User: A patch that mixes exposed hydrophobic side chains with acids and bases poses a chemical problem: a binder has to cover the greasy parts without stranding a charge. My target with such a patch is the Arabidopsis thaliana BTB/POZ domain-containing protein At1g01640.

Target: MTEAEQKAAFLGGLVVSFKEQMHTDVLVKPGEEAPPIPTHKAVLAARSKVFRNMLDSDECKTSPEESITLPDLSHDELKSLLEFLYSGNLKAPYNQYRSLYLAADKYDISYLQDVCRNHFIASLSSRNVLDILELASIPCDTILKDAAINHIVKHMEEVVVPMKYETFVQRNPDLSVEITRAYLRETKAKAKDHGAPLNGNTRPRIW

Starting nanobody: QVQLVESGGALVQPGGSLRLSCAASGFTFSSYAMRWYRQAPGKEREWVAGISSSGSTISYEDSVKGRFTISRDDARNTVYLQMNSLKPEDTAVYYCAAKSYFRGEYDYWGQGTQVTVSS

This is the structural model for those sequences.
């Protein structure tokens, strides 16, 4: 058994304590009508300074049962988030990754944000790249933004011809300028790589 | 009900400094990421700086890195932009914006404050 496997088995007891609700001391409420999830304050506070502050707040301490509310998450998204805080492994359906990515920034859980970012980079396609670029702008994630722009530049026709791009430009004029500038830089780099020095005074037409 | 009110815009000489403020009301300020944008005459609005809701993630447009500092004070529901080493190309109306993390209902914007950098 590798050291990584041994560490995972050791931490498995913490995951069991969450799943079996052993000695929980706080309730975490989702943003919808659903049962609160019993959780451990120590885990929440260790993983997020934002949760630590929420647990120390008068709102938490004065409620009849000590609770905190994460209003932006569904019950299933909250369960995925909480399990991640115990295990360090994200076992969520891919349709939750947008919400978990944004929650990771909001609640300052940098490792969760990294896990979600890597998923978005690996899943980039011409169908989703504009949505991912808009998503990256919310936390100002330059790593994800640069990956998305690079994909757009490499697949420019597939991305900009469809109607979806017109809607994207209306919402994001600043990002559309960045895409255009990145494309021009790439086009100039390719022309330089293919070109001998200019022979005579001819110029290629650029469209 | 939601309001973002920018202040602190002024006429300054090149090399000078200004601090912009944006006071927020009508929403839970600590739950929002905050942004500064600017729009120069005859140009498109451009993003300048952003700060996450926790304050831990901060980013800047390349031309302002090292000169501008964004910060937030959640106790006062206020975001700031400290602008140092101002240049004529920094002349613009500066807008504060609040970015929703999760809902389709979108960004809130202030009305802007004018910054003019000239001799």
């Amino acid at each position: 058994m590798t050291e990584a496997e041994q560490k995972a088995a050791f931490l498995g007891g913490l995951v069991v304590s969450f799943k079996e609700q052993m000695h929980t001391d706080v309730l975490v409420k989702p943003g919808e009508e659903a049962p609160p999830i019993p959780t451990h304050k120590a885990v929440l506070a260790a993983r997020s300074k934002v949760f630590r502050n929420m647990l120390d707040s008068d709102e938490c301490k004065t409620s009849p049962e000590e609770s905190i509310t994460l209003p932006d998450l569904s019950h299933d998204e909250l369960k995925s988030l909480l399990e991640f805080l115990y295990s360090g492994n994200l076992k969520a359906p891919y349709n939750q990754y947008r919400s978990l990515y944004l929650a990771a920034d909001k609640y300052d859980i940098s490792y969760l944000q990294d896990v979600c970012r890597n998923h978005f980079i690996a899943s980039l396609s011409s169908r989703n790249v504009l949505d991912i670029l808009e998503l990256a702008s919310i936390p100002c994630d330059t790593i994800l933004k640069d990956a998305a722009i690079n994909h757009i530049v490499k697949h420019m026709e597939e991305v900009v011809v469809p109607m979806k791009y017109e809607t994207f430009v209306q919402r994001n004029p600043d990002l559309s300028v960045e895409i255009t500038r990145a494309y021009l830089r790439e086009t100039k780099a390719k022309a330089k790589d293919h070109g001998a020095p200019l022979n005579g005074n001819t110029r290629p037409r650029i469209w | 009900q939601v309001q973002l009110v920018e202040s602190g815009g002024a006429l300054v000489q090149p090399g000078g400094s200004l601090r912009l403020s944006c006071a927020a009301s009508g929403f839970t300020f600590s739950s929002y990421a905050m942004r500064w944008y600017r729009q120069a005459p005859g140009k498109e609005r451009e993003w300048v700086a952003g700060i996450s809701s926790s304050g831990s993630t901060i980013s800047y447009e390349d031309s302002v890195k090292g000169r501008f500092t964004i910060s937030r004070d959640d106790a006062r529901n206020t975001v700031y932009l400290q602008m140092n080493s101002l240049k004529p190309e920094d002349t613009a109306v500066y807008y504060c914006a609040a970015k929703s993390y999760f809902r389709g209902e979108y960004d809130y914007w202030g009305q802007g404050t004018q910054v003019t950098v000239s001799s």

Model: All structures and binding changes here are computed, with no measurement to confirm them. Numbering is sequential along each chain rather than by an antibody scheme. Every swap is made in the template, meaning the best binder so far.

User: Binder S59 in CDR2 hydrogen-bonds to the target's C140 backbone. In CDR3, Y101 lies against target L102, D105, K106 and I138, and F102 against target D72, S99 and L102. Would you expect S59M+Y101R+F102V to destabilise the complex?

Model: Yes, it is likely destabilised severely. No reliable pose emerges. Losing two interface rings is a plausible cause, but the swaps cannot be separated.

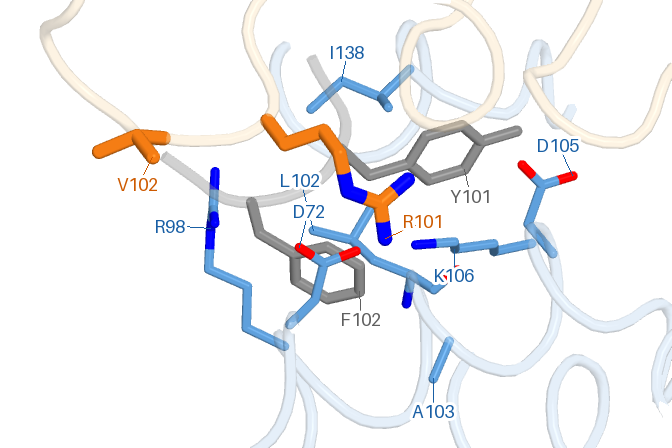
Y101R+F102V near target D72, L102, D105, K106 and I138, with old side chains gray, new ones orange and target residues blue. Throughout, dashed lines are the polar contacts of just the one model drawn; a bond that most other predictions lack is treated as absent in the text.

User: In CDR2, S54 grazes the target and S56 hydrogen-bonds to target D108, while CDR3's Y101 bonds to target D105. Which way does S54Y+S56D+Y101N shift affinity?

Model: Downward; affinity likely drops sharply, and the binder cannot be placed with confidence. Removing the tyrosine may hurt, as may putting an acid beside target D108.

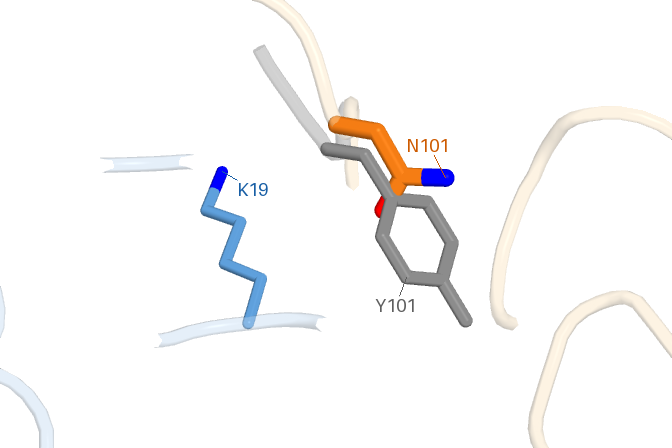
Y101N with target K19, the old binder laid onto the new pose.

User: CDR3's R103, G104 and E105 have no lasting target contact. Is R103G+G104Y+E105N an upgrade?

Model: Yes, a predicted upgrade, and it becomes the template. Y104 rests against target R98, while the other two stay free. A ring beside arginine may help, though so might altered loop flexibility.

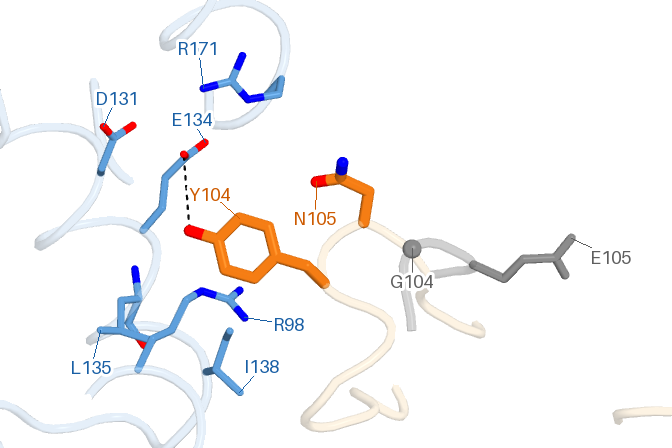
G104Y+E105N near target R98, E134, I138 and R171, with the old binder superimposed on the new pose.

User: In CDR1, S30 has no steady partner and S31 brushes target K106. With Y104 leaning on target R98, would S30R+S31D+Y104S destabilise the complex?

Model: No, stability likely stays about the same, so the template stands. D31 forms a salt bridge with target K106, but R30 and S104 engage nothing, and contacts shift elsewhere. The bridge may offset the lost ring.

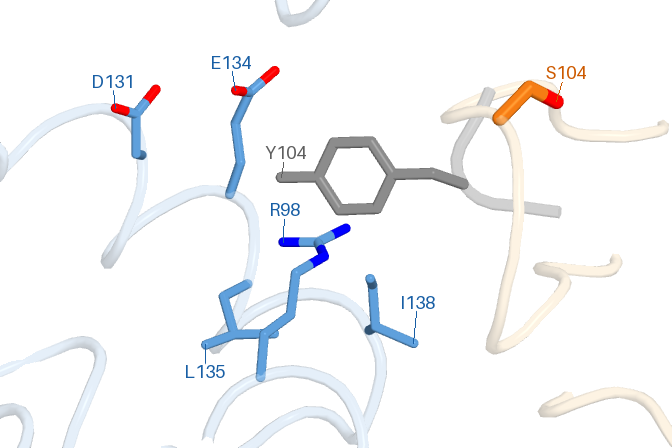
Y104S near target R98, D131, E134, L135 and I138.

User: Predict the direction for S31D alone, replacing that light touch on target K106.

Model: Upward; affinity likely rises, and D31 is carried forward. The salt bridge appears again, suggesting that a carboxylate suits this lysine better than a short, neutral hydroxyl.

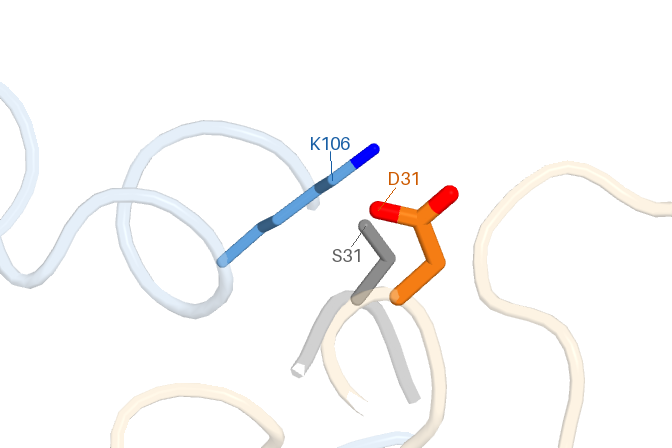
S31D beside target K106.

User: In this template, Y104 sits against target D72 and G103 has no partner. Is G103D+Y104K an upgrade?

Model: Yes, this mutant is predicted to bind better and takes over as template. The contacts do not explain why: D103 holds nothing, and K104 approaches target R98, a like charge.

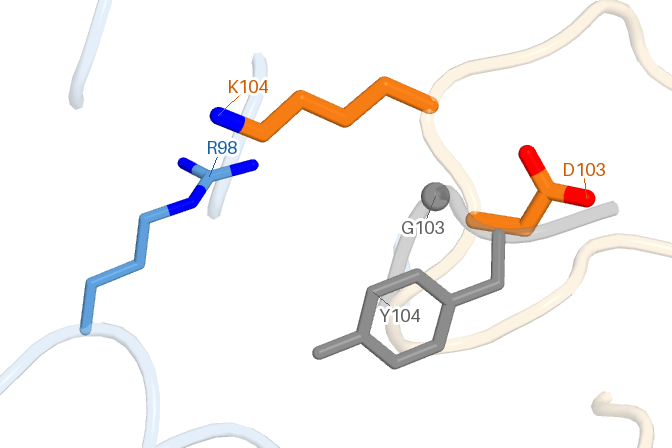
G103D+Y104K near target R98, with the old binder overlaid on the new pose.

User: Given that free D103 and a K104 close to target R98, would D103G+K104R destabilise the complex?

Model: Yes, it is likely destabilised. R104 only skims target D72, and binder Y101 loses contact with target L102. Glycine may loosen the loop, though this mutant alone cannot assign blame.

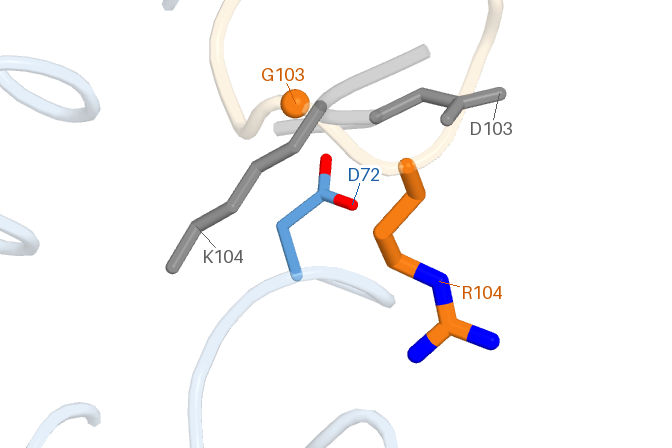
D103G+K104R near target D72.

User: In CDR1, S30 is free and A33 just reaches target I138; K104 still neighbours target R98. Where does S30Y+A33S+K104R move affinity?

Model: Downward, by a large predicted margin. S33 hydrogen-bonds to the target's I138 backbone, but Y30 and R104 find no partner. Binder framework residues E44 and W47 leave target V177 and C140, so the nanobody may sit less well.

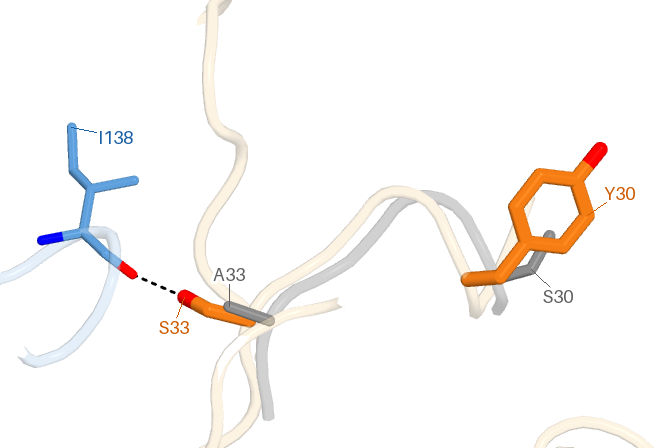
S30Y+A33S with target I138.

User: Is K104R by itself, replacing the lysine near target R98, an upgrade?

Model: Yes, it is an expected upgrade and the new template. R104 forms a salt bridge with target E134 and hydrogen-bonds to target N172 and the R171 backbone. It also lies against that arginine despite their shared charge. The broad guanidinium group can probably serve more partners than lysine's amine.

By comparison, the previous two losses point to D103G and to the S30Y+A33S pair.

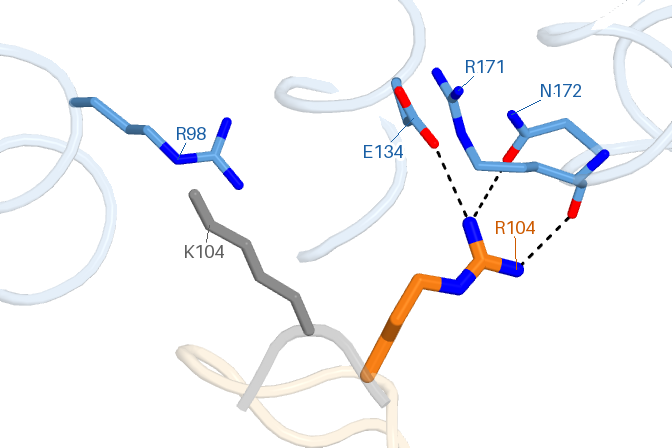
K104R among target R98, E134, R171 and N172.

User: CDR3's K99 rests on target I138. Would K99F destabilise the complex?

Model: Yes, it likely does. F99 makes no lasting contact, and binder R104 gains contact with target I138 while losing its bond to the target's R171 backbone. A rigid ring may not fit where lysine's flexible chain does.

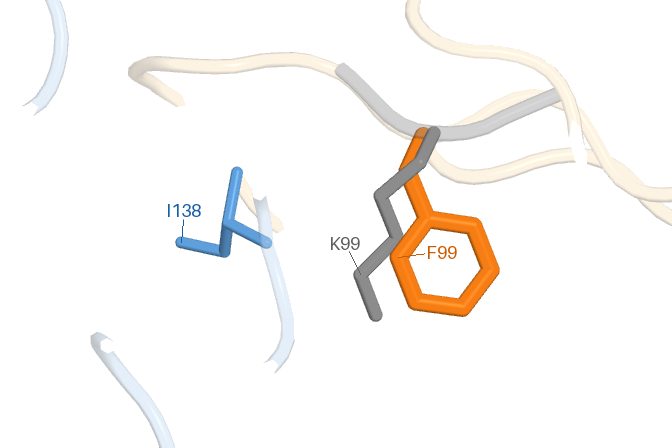
K99F beside target I138.

User: Binder S59 bonds to the target's C140 backbone, and D103 remains free. Predict the shift for S59E+D103G.

Model: Downward; affinity likely falls a long way. E59 touches target C140 and W207 and hydrogen-bonds to target T142. However, the serine's backbone bond goes, as do framework contacts with target V177, R181 and C140. Either swap could be disturbing the fit.

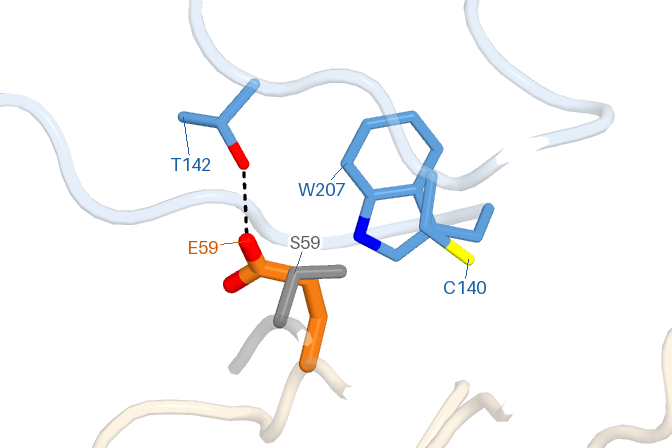
S59E near target C140, T142 and W207.

User: Binder A33 grazes target I138, and N105 has no steady partner. Is A33S+N105G an upgrade?

Model: No, it is a large predicted downgrade. S33 again bonds to the target's I138 backbone, and salt bridges form with target K106 and D174, but those same framework contacts vanish. Both mutants carrying A33S fare badly, which casts suspicion on it without isolating it.

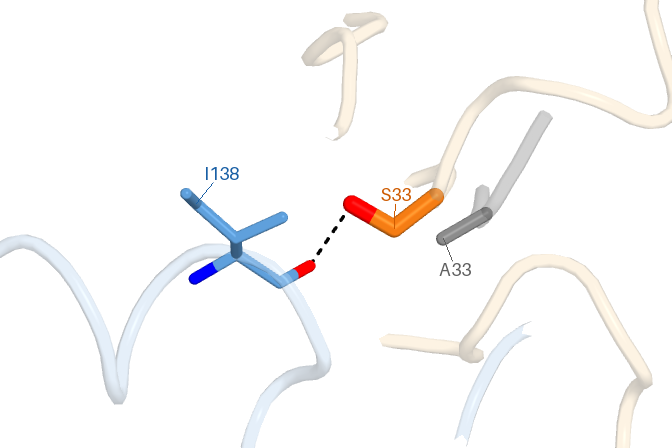
A33S beside target I138.

User: In CDR3, S100 lightly touches target I138, while D103 and N105 are unengaged. Would S100T+D103G+N105D destabilise the complex?

Model: Yes, probably greatly. The new residues add no contacts. Binder R104 pairs with target D72, binder R35 loses its bond to the target's I138 backbone, and framework E44 and W47 disengage. A reshaped CDR3 may be responsible.

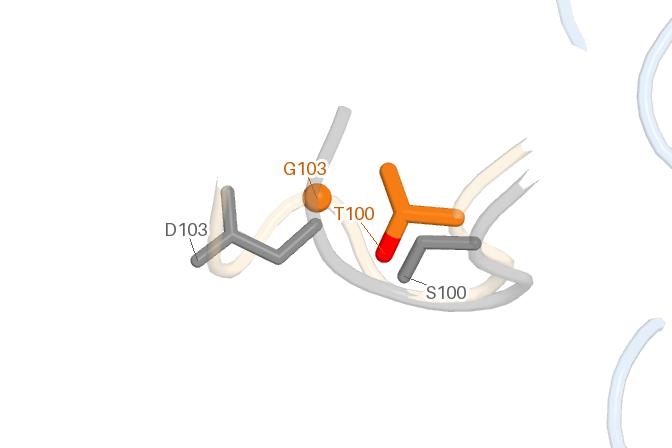
S100T+D103G, with no target residue close enough to draw.

User: Binder F102 nestles against target D72, S99, L102 and A103. Which way does F102R shift affinity?

Model: Downward; affinity likely drops steeply. R102 makes a salt bridge with target D72 and hydrogen bonds with target P71 and R98, but abandons the ring's other partners, and framework contacts are lost too. The new polar bonds apparently cannot replace that nonpolar packing.

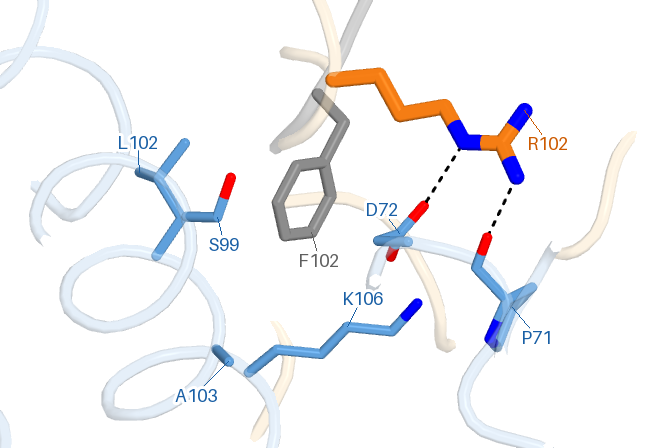
F102R among target P71, D72, S99, L102, A103 and K106.

User: Which design comes out best, and what does this target want?

Model: The best carries S31D+R103D+G104R+E105N and is predicted to bind far better than the start, with a confidently modelled interface.

Final nanobody: QVQLVESGGALVQPGGSLRLSCAASGFTFSDYAMRWYRQAPGKEREWVAGISSSGSTISYEDSVKGRFTISRDDARNTVYLQMNSLKPEDTAVYYCAAKSYFDRNYDYWGQGTQVTVSS

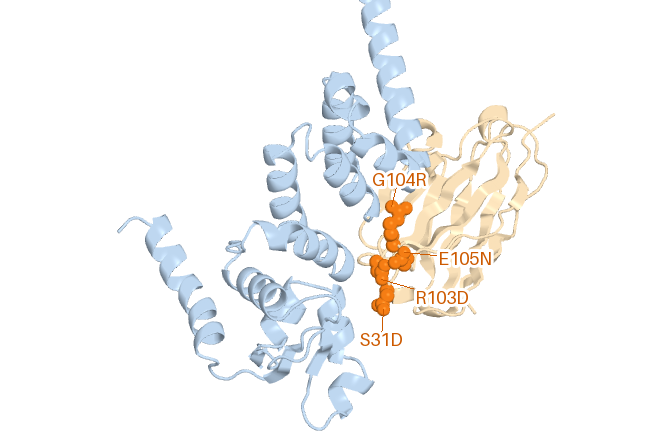
The whole final complex, with the target pale blue, the binder pale orange and side chains that differ from the start as orange spheres.

Model: The predictions favor aromatic rings at binder 101 and 102, covering the patch around target L102 and I138, although only F102 is tested alone. Around them, they favor an acid at 31 facing target K106, arginine at 104 reaching target E134 and N172, and lysine over phenylalanine at 99. Aspartate beats glycine at 103 without any steady contact, perhaps by shaping the loop.

The favored design also keeps binder R35, S53 and S59 bonded to the target backbone, and S56 bonded to target K49 and D108. Its framework E44, E46 and W47 meet target V177, R181 and C140 respectively.

The predictions argue against removing the rings, returning glycine to 103 and, less certainly, placing serine at 33. An added hydrogen bond or salt bridge is a poor guide by itself, since several of the weakest predicted binders gain one while losing contacts elsewhere.